The starting design was an antibody Fv, a heavy chain (HC) paired with a light chain (LC), set against a Fis family transcriptional regulator from Spirochaetales.

Target: MKEKGQSFSEFMVEQGLYEEAQELAAKKILIYQLEAEMKNQNISKNEMAKRLNTSRSAVNNILDTAYNSSIGSLEKMAYALGKRISITLQ

Starting Fv: VH: EVQLVESGGGLVQPGGSLRLSCAASGFTISSYDIHWVRQAPGKGLEWVASIYVGGGYISYADSVKGRFTISADTSKNTAYLQMNSLRAEDTAVYYCARSPDPPNGIIYDYSLFAYWGQGTLVTVSS VL: DIQMTQSPSSLSASVGDRVTITCRASQSISGYLAWYQQKPGKAPKLLIYSTDKLQSGVPSRFSGSRSGTDFTLTISSLQPEDFATYYCQQGDGGKQTITFGQGTKVEIK

Folding the sequences together gives this model.
Amino acid sequence: MKEKGQSFSEFMVEQGLYEEAQELAAKKILIYQLEAEMKNQNISKNEMAKRLNTSRSAVNNILDTAYNSSIGSLEKMAYALGKRISITLQ
Amino acid sequence: EVQLVESGGGLVQPGGSLRLSCAASGFTISSYDIHWVRQAPGKGLEWVASIYVGGGYISYADSVKGRFTISADTSKNTAYLQMNSLRAEDTAVYYCARSPDPPNGIIYDYSLFAYWGQGTLVTVSS
Amino acid sequence: DIQMTQSPSSLSASVGDRVTITCRASQSISGYLAWYQQKPGKAPKLLIYSTDKLQSGVPSRFSGSRSGTDFTLTISSLQPEDFATYYCQQGDGGKQTITFGQGTKVEIK
Repeated sequence: MKEKGQSFSEFMVEQGLYEEAQELAAKKILIYQLEAEMKNQNISKNEMAKRLNTSRSAVNNILDTAYNSSIGSLEKMAYALGKRISITLQ
Repeated sequence: EVQLVESGGGLVQPGGSLRLSCAASGFTISSYDIHWVRQAPGKGLEWVASIYVGGGYISYADSVKGRFTISADTSKNTAYLQMNSLRAEDTAVYYCARSPDPPNGIIYDYSLFAYWGQGTLVTVSS
Repeated sequence: DIQMTQSPSSLSASVGDRVTITCRASQSISGYLAWYQQKPGKAPKLLIYSTDKLQSGVPSRFSGSRSGTDFTLTISSLQPEDFATYYCQQGDGGKQTITFGQGTKVEIK
């Protein structure tokens, strides 16, 4: 089932990234930072699911680079960790 | 250059109201968290309220909930703090502040105060 | 709420001294402690974020560290421009609570 809202790929095109390799690299970095932050805060995937009012399997999907997650889902996860998402190409 | 300029401070009686403005330049206000932090004379810093227009998030300190309202007008690139039912203990310099630029990663800490305005003094006195 | 207790509340020091300021959290936090410097009549300035990372433009004589719930700001060789009040600030870590320590005033001896 497709997530509602703007996909990560659509968000990246909006930010001026057109190459698939650049999108994948940015997504991998984002997911790595979200996972590292969960470890840093000692938050399990089960606890993240509670914070997002969703299932553990949905959390796994958000953290899966191959899944076409919405930017809104990624932003909610970042927010639950005290973070915002901002992609700057520098 | 990132700049934040507060205005709207002044002398007001207890129970009165004031609206503070935070005019932003050098960045688009909807892309960052904007905070109000206050400092009573001779005292420490106290966080008051935050807004993130891009995600629709607003939060308040318990000491001001129900009395203060944070808002933003993106067409004017300006944030506001509407202060109602003012009390003597609200007397302070009010700073507006912005969250940091993202570091070499993609996520940033929205609870940090990387850029600050000069502050505007609010005095609540009979 | 997480409470941040700074110590000392004030200290006197000479140029060239090593200065250490401690901030203790009332419970374990994720390591999102920040340090700010404030001079009289001026807005605070962010020095350190994420416990030990220097904000852009901050001199390397400033450093941060952590041991358990104790966080430390160190100025390795105090300079005339470092006489100020320093605040720690707890980063929310997902709890949406932002709190500052009471402040530490660093004065010239």

All structures and binding outcomes here came from computation, not experiment. Numbering is sequential along each chain, and residues without an HC or LC label are the target's.

CDR-H3 lay along the target's K83–S86 strand, pairing backbone with backbone. HC D33 and HC D109 formed salt bridges with R84 and K83, while HC I106, HC Y57 and LC Y32 reached helical residues at Q33, Y79 and E37, respectively. Each trial mutated the baseline, the best design up to that point.

Trial 1 made HC Y57R/P102E/Y108Q. The original residues rested on Y79, S86 and R84/S86, respectively. The set was expected to weaken binding. No reliable pose emerged, though losing two aromatic rings plausibly cost packing.

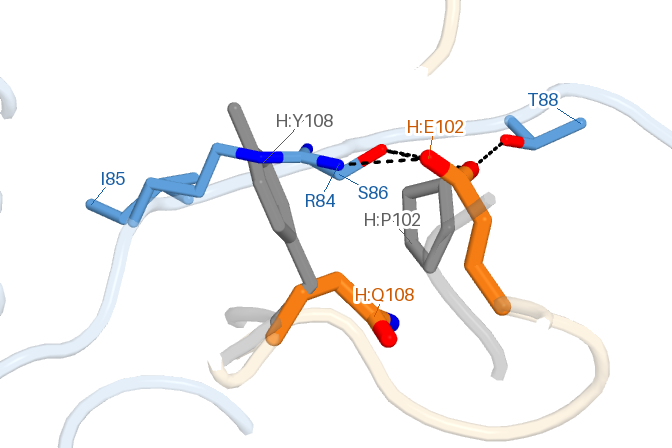
HC Y108Q/P102E near R84 and S86, with old side chains gray, new ones orange and target residues blue. Here and below, any dashes link polar atoms that lie close in one sampled model; some don't hold up in repeat predictions, and the text doesn't count them.

Trial 2 combined HC Y108S, at a tyrosine lying on R84 and S86, with LC G93Y, at a glycine grazing Q41, R51 and L81. With both installed, the Fv was predicted to be about equivalent. Serine kept only the backbone bond to R84, and LC Y32 left K83, but the new tyrosine covered Q41, L81 and G82. Gains may have offset losses.

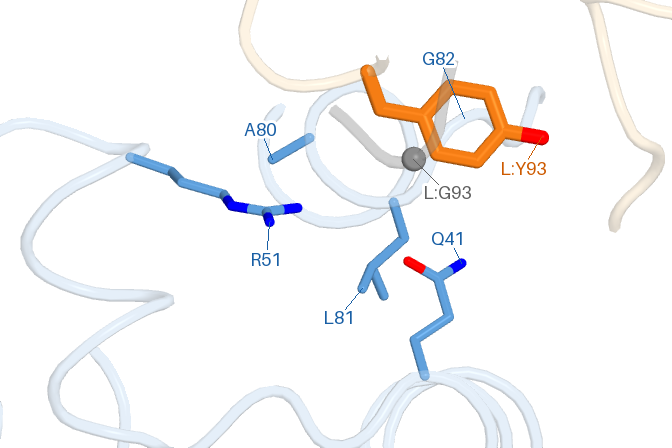
LC G93Y near Q41, L81 and G82, with the old binder overlaid on the new pose.

Trial 3 made HC D33G/Y110I and LC S30K. The aspartate paired with R84, the tyrosine spanned Y79 and G82–R84, and the serine brushed N40 and Q41. The computed verdict was unfavorable. The pose was uncertain, but glycine could not have kept the salt bridge.

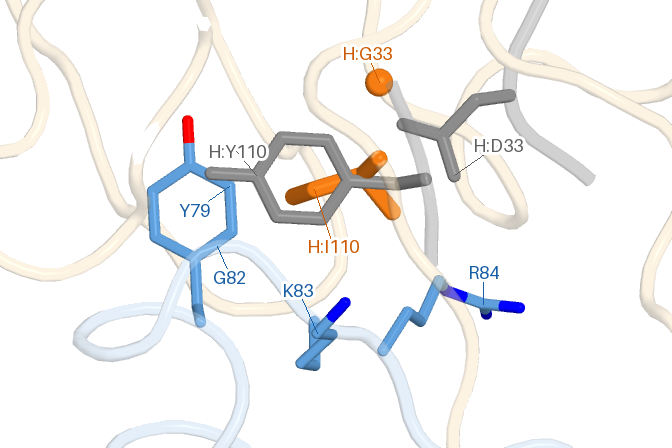
HC Y110I/D33G near Y79, K83 and R84.

Trial 4 paired HC G105A, at a glycine skimming Q33 and S86, with LC Y32R, at a tyrosine hydrogen-bonded to E37 and touching K83. The pair was expected to weaken binding, and gave no dependable pose. Arginine might have suited E37, but would also have put positive charge near K83.

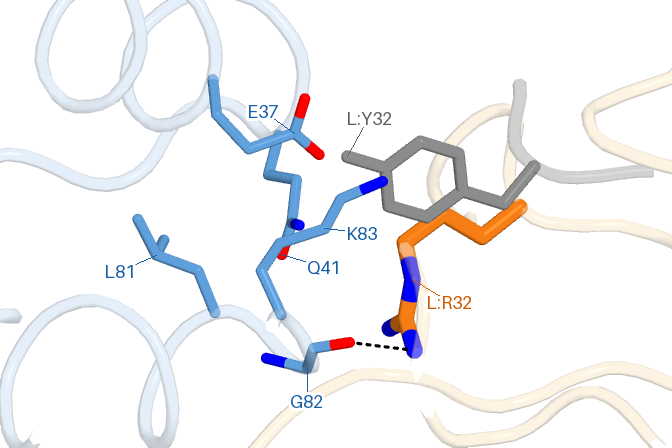
LC Y32R near E37 and K83.

Trial 5 joined HC Y108R, replacing the ring on R84 and S86, with LC G94T, at a glycine lightly touching Q41, R51 and A80–G82. With these installed, the modelled binder was inferior. Its placement was unresolved, leaving repulsion from R84 or crowding by threonine as guesses.

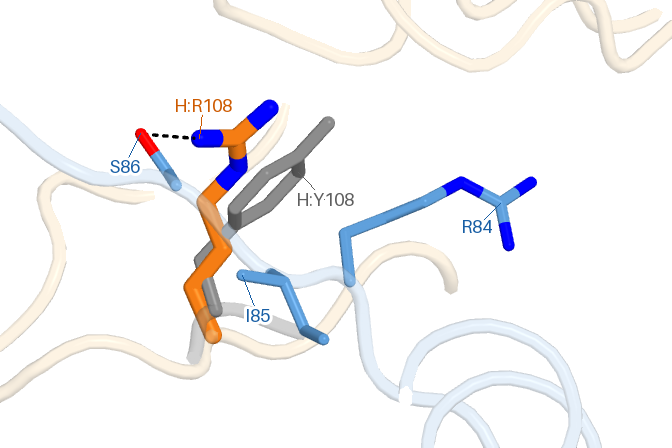
HC Y108R beside R84, I85 and S86.

Trial 6 made HC I107V/D109N, where isoleucine contacted Q33 and K83 and aspartate paired with K83. The predicted verdict was unfavorable, with no trustworthy pose. Both changes were conservative, yet one removed a carbon and the other a probably useful charge.

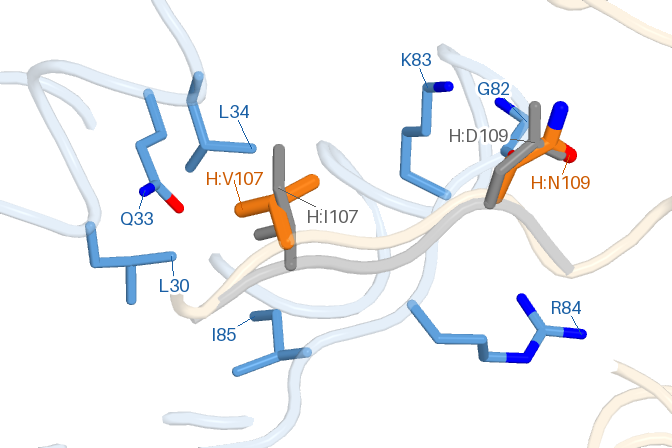
HC I107V/D109N near Q33 and K83.

Trial 7 again shortened the isoleucine on Q33 and K83 with HC I107V, now alongside LC G93R, at the glycine near Q41, R51 and L81. This was expected to weaken binding. Again no pose was convincing. Valine was the shared suspect, although arginine near R51 could also have hurt.

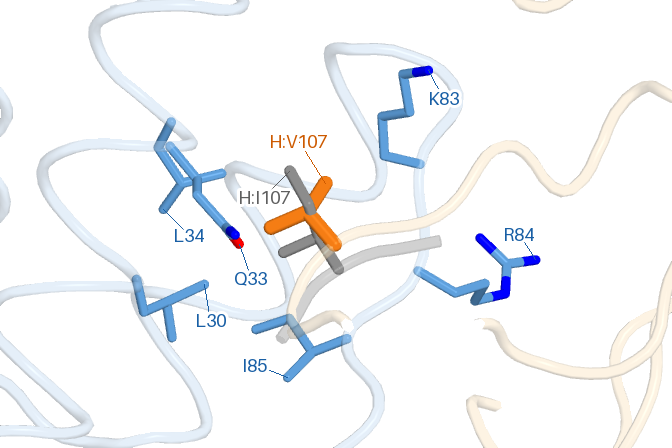
HC I107V near Q33, L34 and K83.

Trial 8 made HC I106N/Y110P and LC G91M. The isoleucine lay against I29, L30 and I87, the tyrosine covered Y79 and G82–R84, and the glycine had no steady contact. With these installed, the Fv was predicted to be superior, and it became the baseline. Asparagine hydrogen-bonded to Q33, proline retained only K83 and R84, and methionine reached G82. HC N104 also gained hydrogen bonds to T88, and HC Y108 met I85. The loop may have settled better along the strand, though no single mutation could be credited.

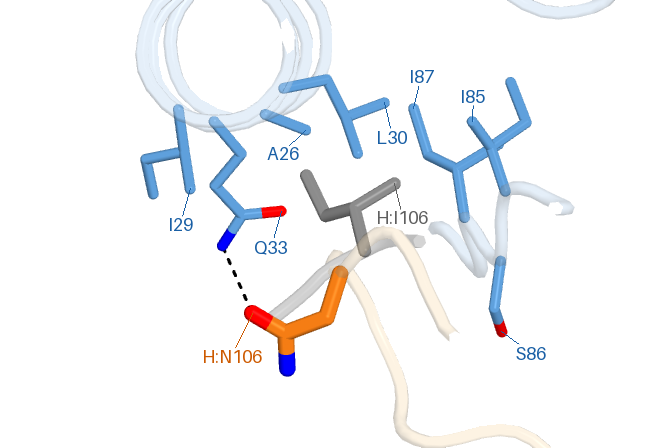
HC I106N near I29, L30, Q33 and I87.

Trial 9 made HC D33N/Y52D/N104T. The first two positions held R84 by charge and ring packing, and the third hydrogen-bonded to T88. The computed verdict was strongly unfavorable. No credible pose remained, perhaps because both grips on R84 changed together, and the relocated acid evidently did not compensate.

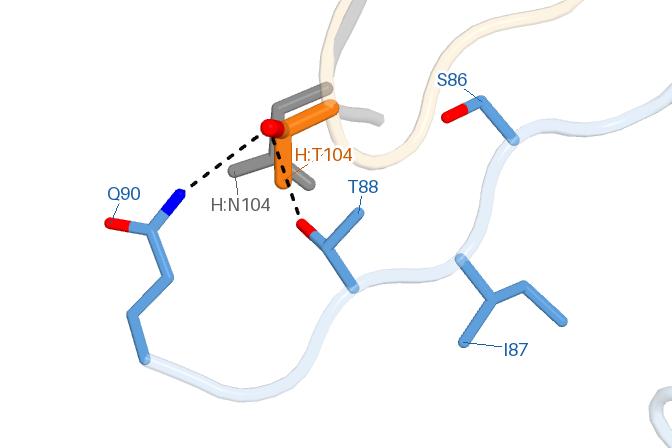
HC N104T near S86 and T88.

Trial 10 made HC P102S/I107L and LC S30D. The proline grazed S86, the isoleucine contacted Q33, L34 and E37, and the serine engaged N40 and Q41. The set was expected to leave binding about as it was. HC S102 gained a backbone hydrogen bond to S86 and leucine traded E37 for A78, while aspartate only brushed N42 and HC N104 lost one bond to T88. These exchanges seemingly balanced.

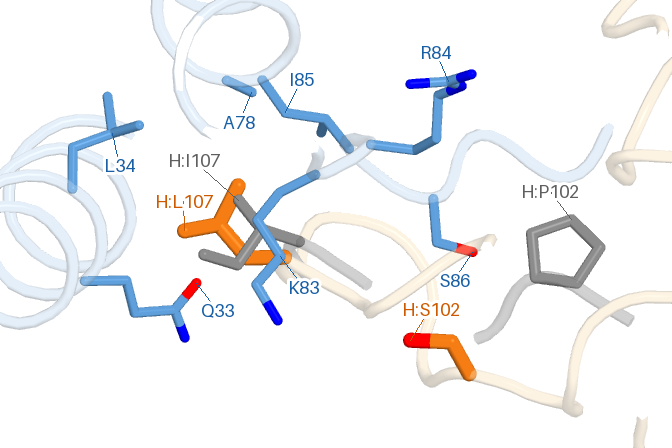
HC I107L/P102S near Q33, L34, A78 and S86.

Trial 11 made LC S30T/Y32W, where serine touched N40 and Q41 and tyrosine hydrogen-bonded to E37. With both installed, the modelled binder was superior and became the baseline. Tryptophan kept the E37 bond and added K83 packing, while threonine stayed on N40 and Q41 without the backbone bond to N40. The broader ring may have outweighed this loss and two lost CDR-H3 bonds, to S86 and T88.

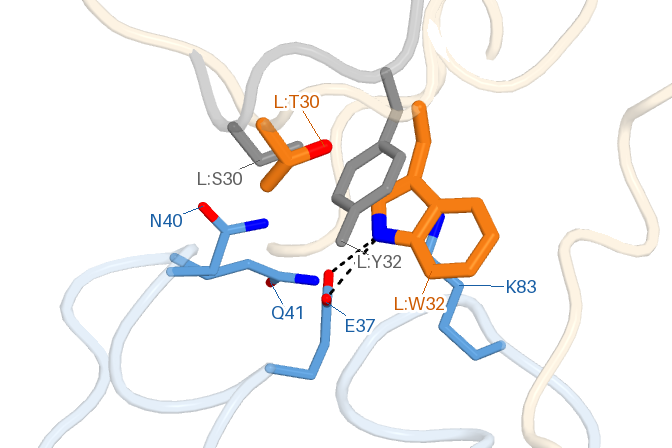
LC Y32W/S30T near E37, N40, Q41 and K83.

Trial 12 combined HC P110F, at the proline on K83 and R84, with LC T30Q, at the threonine on N40 and Q41. The predicted verdict was strongly unfavorable. Phenylalanine added Y79 and G82 contacts, but glutamine made only glancing ones, HC N104 left T88 and HC Y108 left I85. A local gain may have pulled the loop off the strand elsewhere.

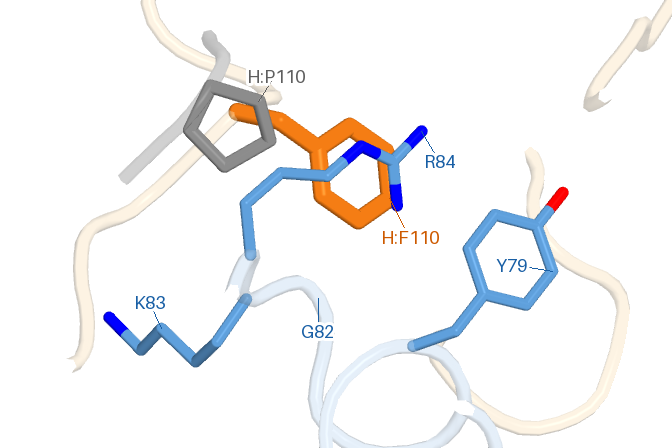
HC P110F near Y79, G82, K83 and R84.

Trial 13 made HC I107V/Y108H and LC T30S. The isoleucine touched Q33, L34, E37 and I85, the tyrosine covered R84–S86, and the threonine met N40 and Q41. The set was expected to weaken binding greatly. Valine exchanged E37 for K83, histidine lost S86, serine made little contact, and HC N106 stopped packing against Q33. Thinner packing probably outweighed regained bonds to S86 and T88.

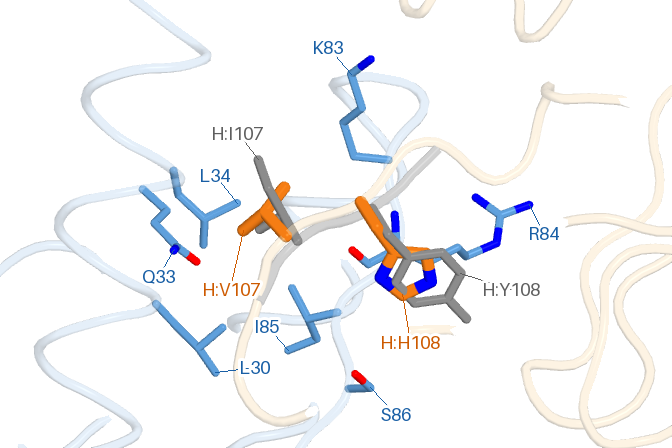
HC I107V/Y108H near Q33, L34 and R84–S86.

Trial 14 made HC Y57H/P110A, where tyrosine touched E75 and Y79 and proline touched K83 and R84. With these installed, the Fv was predicted to be inferior. Histidine kept only Y79, alanine kept only R84, and HC N104 lost its packing on T88. The smaller side chains likely covered too little surface.

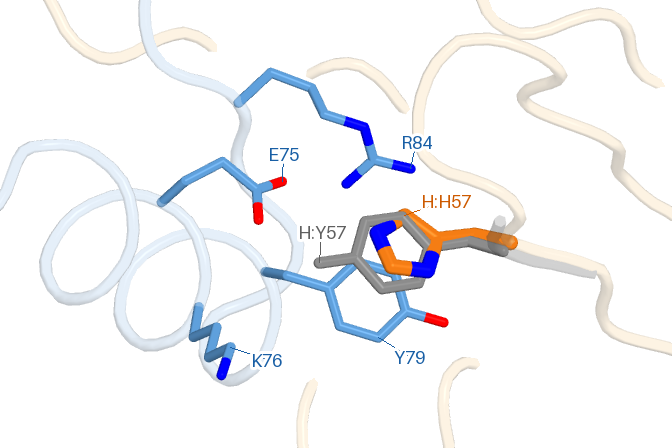
HC Y57H near E75 and Y79.

Trial 15 made HC N106M/F113L and LC T30S. The asparagine hydrogen-bonded to Q33, the phenylalanine had no lasting target contact, and the threonine sat on N40 and Q41. The computed verdict was favorable, making this the baseline. Methionine lay against Q33, the restored serine hydrogen-bonded to E37, and HC P110 gained G82. The asparagine's bond was apparently dispensable. Leucine stayed off the target, so any effect it had was presumably indirect.

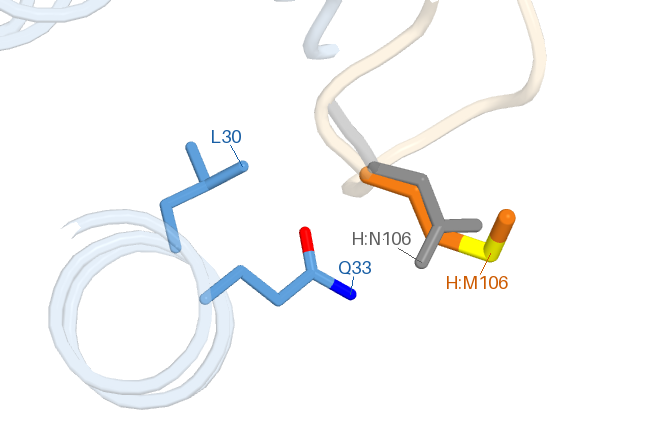
HC N106M near L30 and Q33.

Trial 16 made HC Y108S/P110F and LC W32Y. The tyrosine covered R84 and I85, the proline G82–R84, and the tryptophan E37 and K83. The set was expected to weaken binding greatly. Serine kept only its backbone bond, LC Y32 swapped K83 for N40, and LC S30 lost its E37 bond. Phenylalanine again reached Y79, apparently without making up for the lost strand packing.

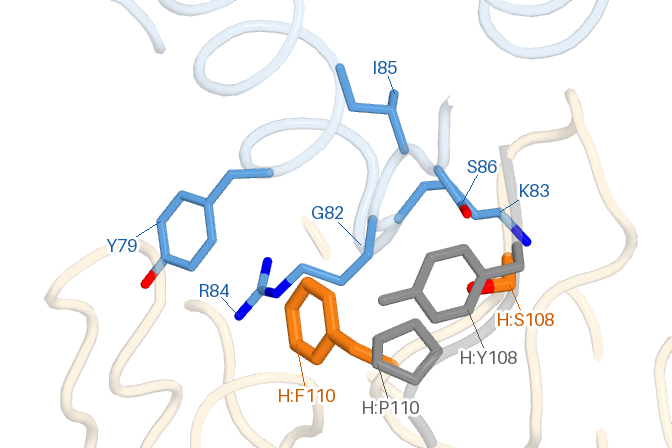
HC P110F/Y108S near Y79 and G82–S86.

The best design came from trial 15, carrying HC I106M/Y110P/F113L and LC Y32W/G91M. It was predicted to bind far better than the start, with a confidently modelled interface.

Best Fv: VH: EVQLVESGGGLVQPGGSLRLSCAASGFTISSYDIHWVRQAPGKGLEWVASIYVGGGYISYADSVKGRFTISADTSKNTAYLQMNSLRAEDTAVYYCARSPDPPNGMIYDPSLLAYWGQGTLVTVSS VL: DIQMTQSPSSLSASVGDRVTITCRASQSISGWLAWYQQKPGKAPKLLIYSTDKLQSGVPSRFSGSRSGTDFTLTISSLQPEDFATYYCQQMDGGKQTITFGQGTKVEIK

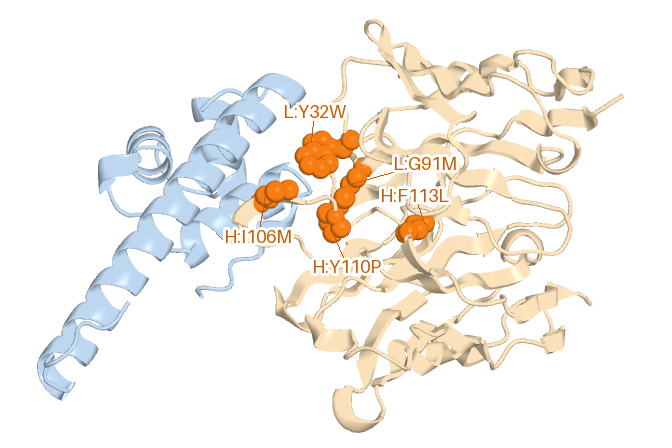
The final complex, target pale blue and binder pale orange, with side chains differing from the start as orange spheres.

No mutation was tested alone, so the lessons were inferences. The predictions favored backbone pairing along R84–S86, acids at HC D33 and HC D109 facing R84 and K83, and tyrosines at HC Y52, HC Y57 and HC Y108 covering R84, Y79 and I85. They favored isoleucine or leucine at HC 107 against Q33 and L34, methionine at HC 106 against Q33, and asparagine at HC 104 for T88. The preferred combination also had proline at HC 110 and methionine at LC 91 by G82, with LC W32 and a small hydroxyl side chain at LC 30 near E37.

The predictions argued against neutralizing either acid, valine at HC 107, and phenylalanine or alanine in place of HC P110. New positive charges appeared only in designs predicted to bind worse, and giving up the HC Y108 ring broke even only alongside new packing elsewhere.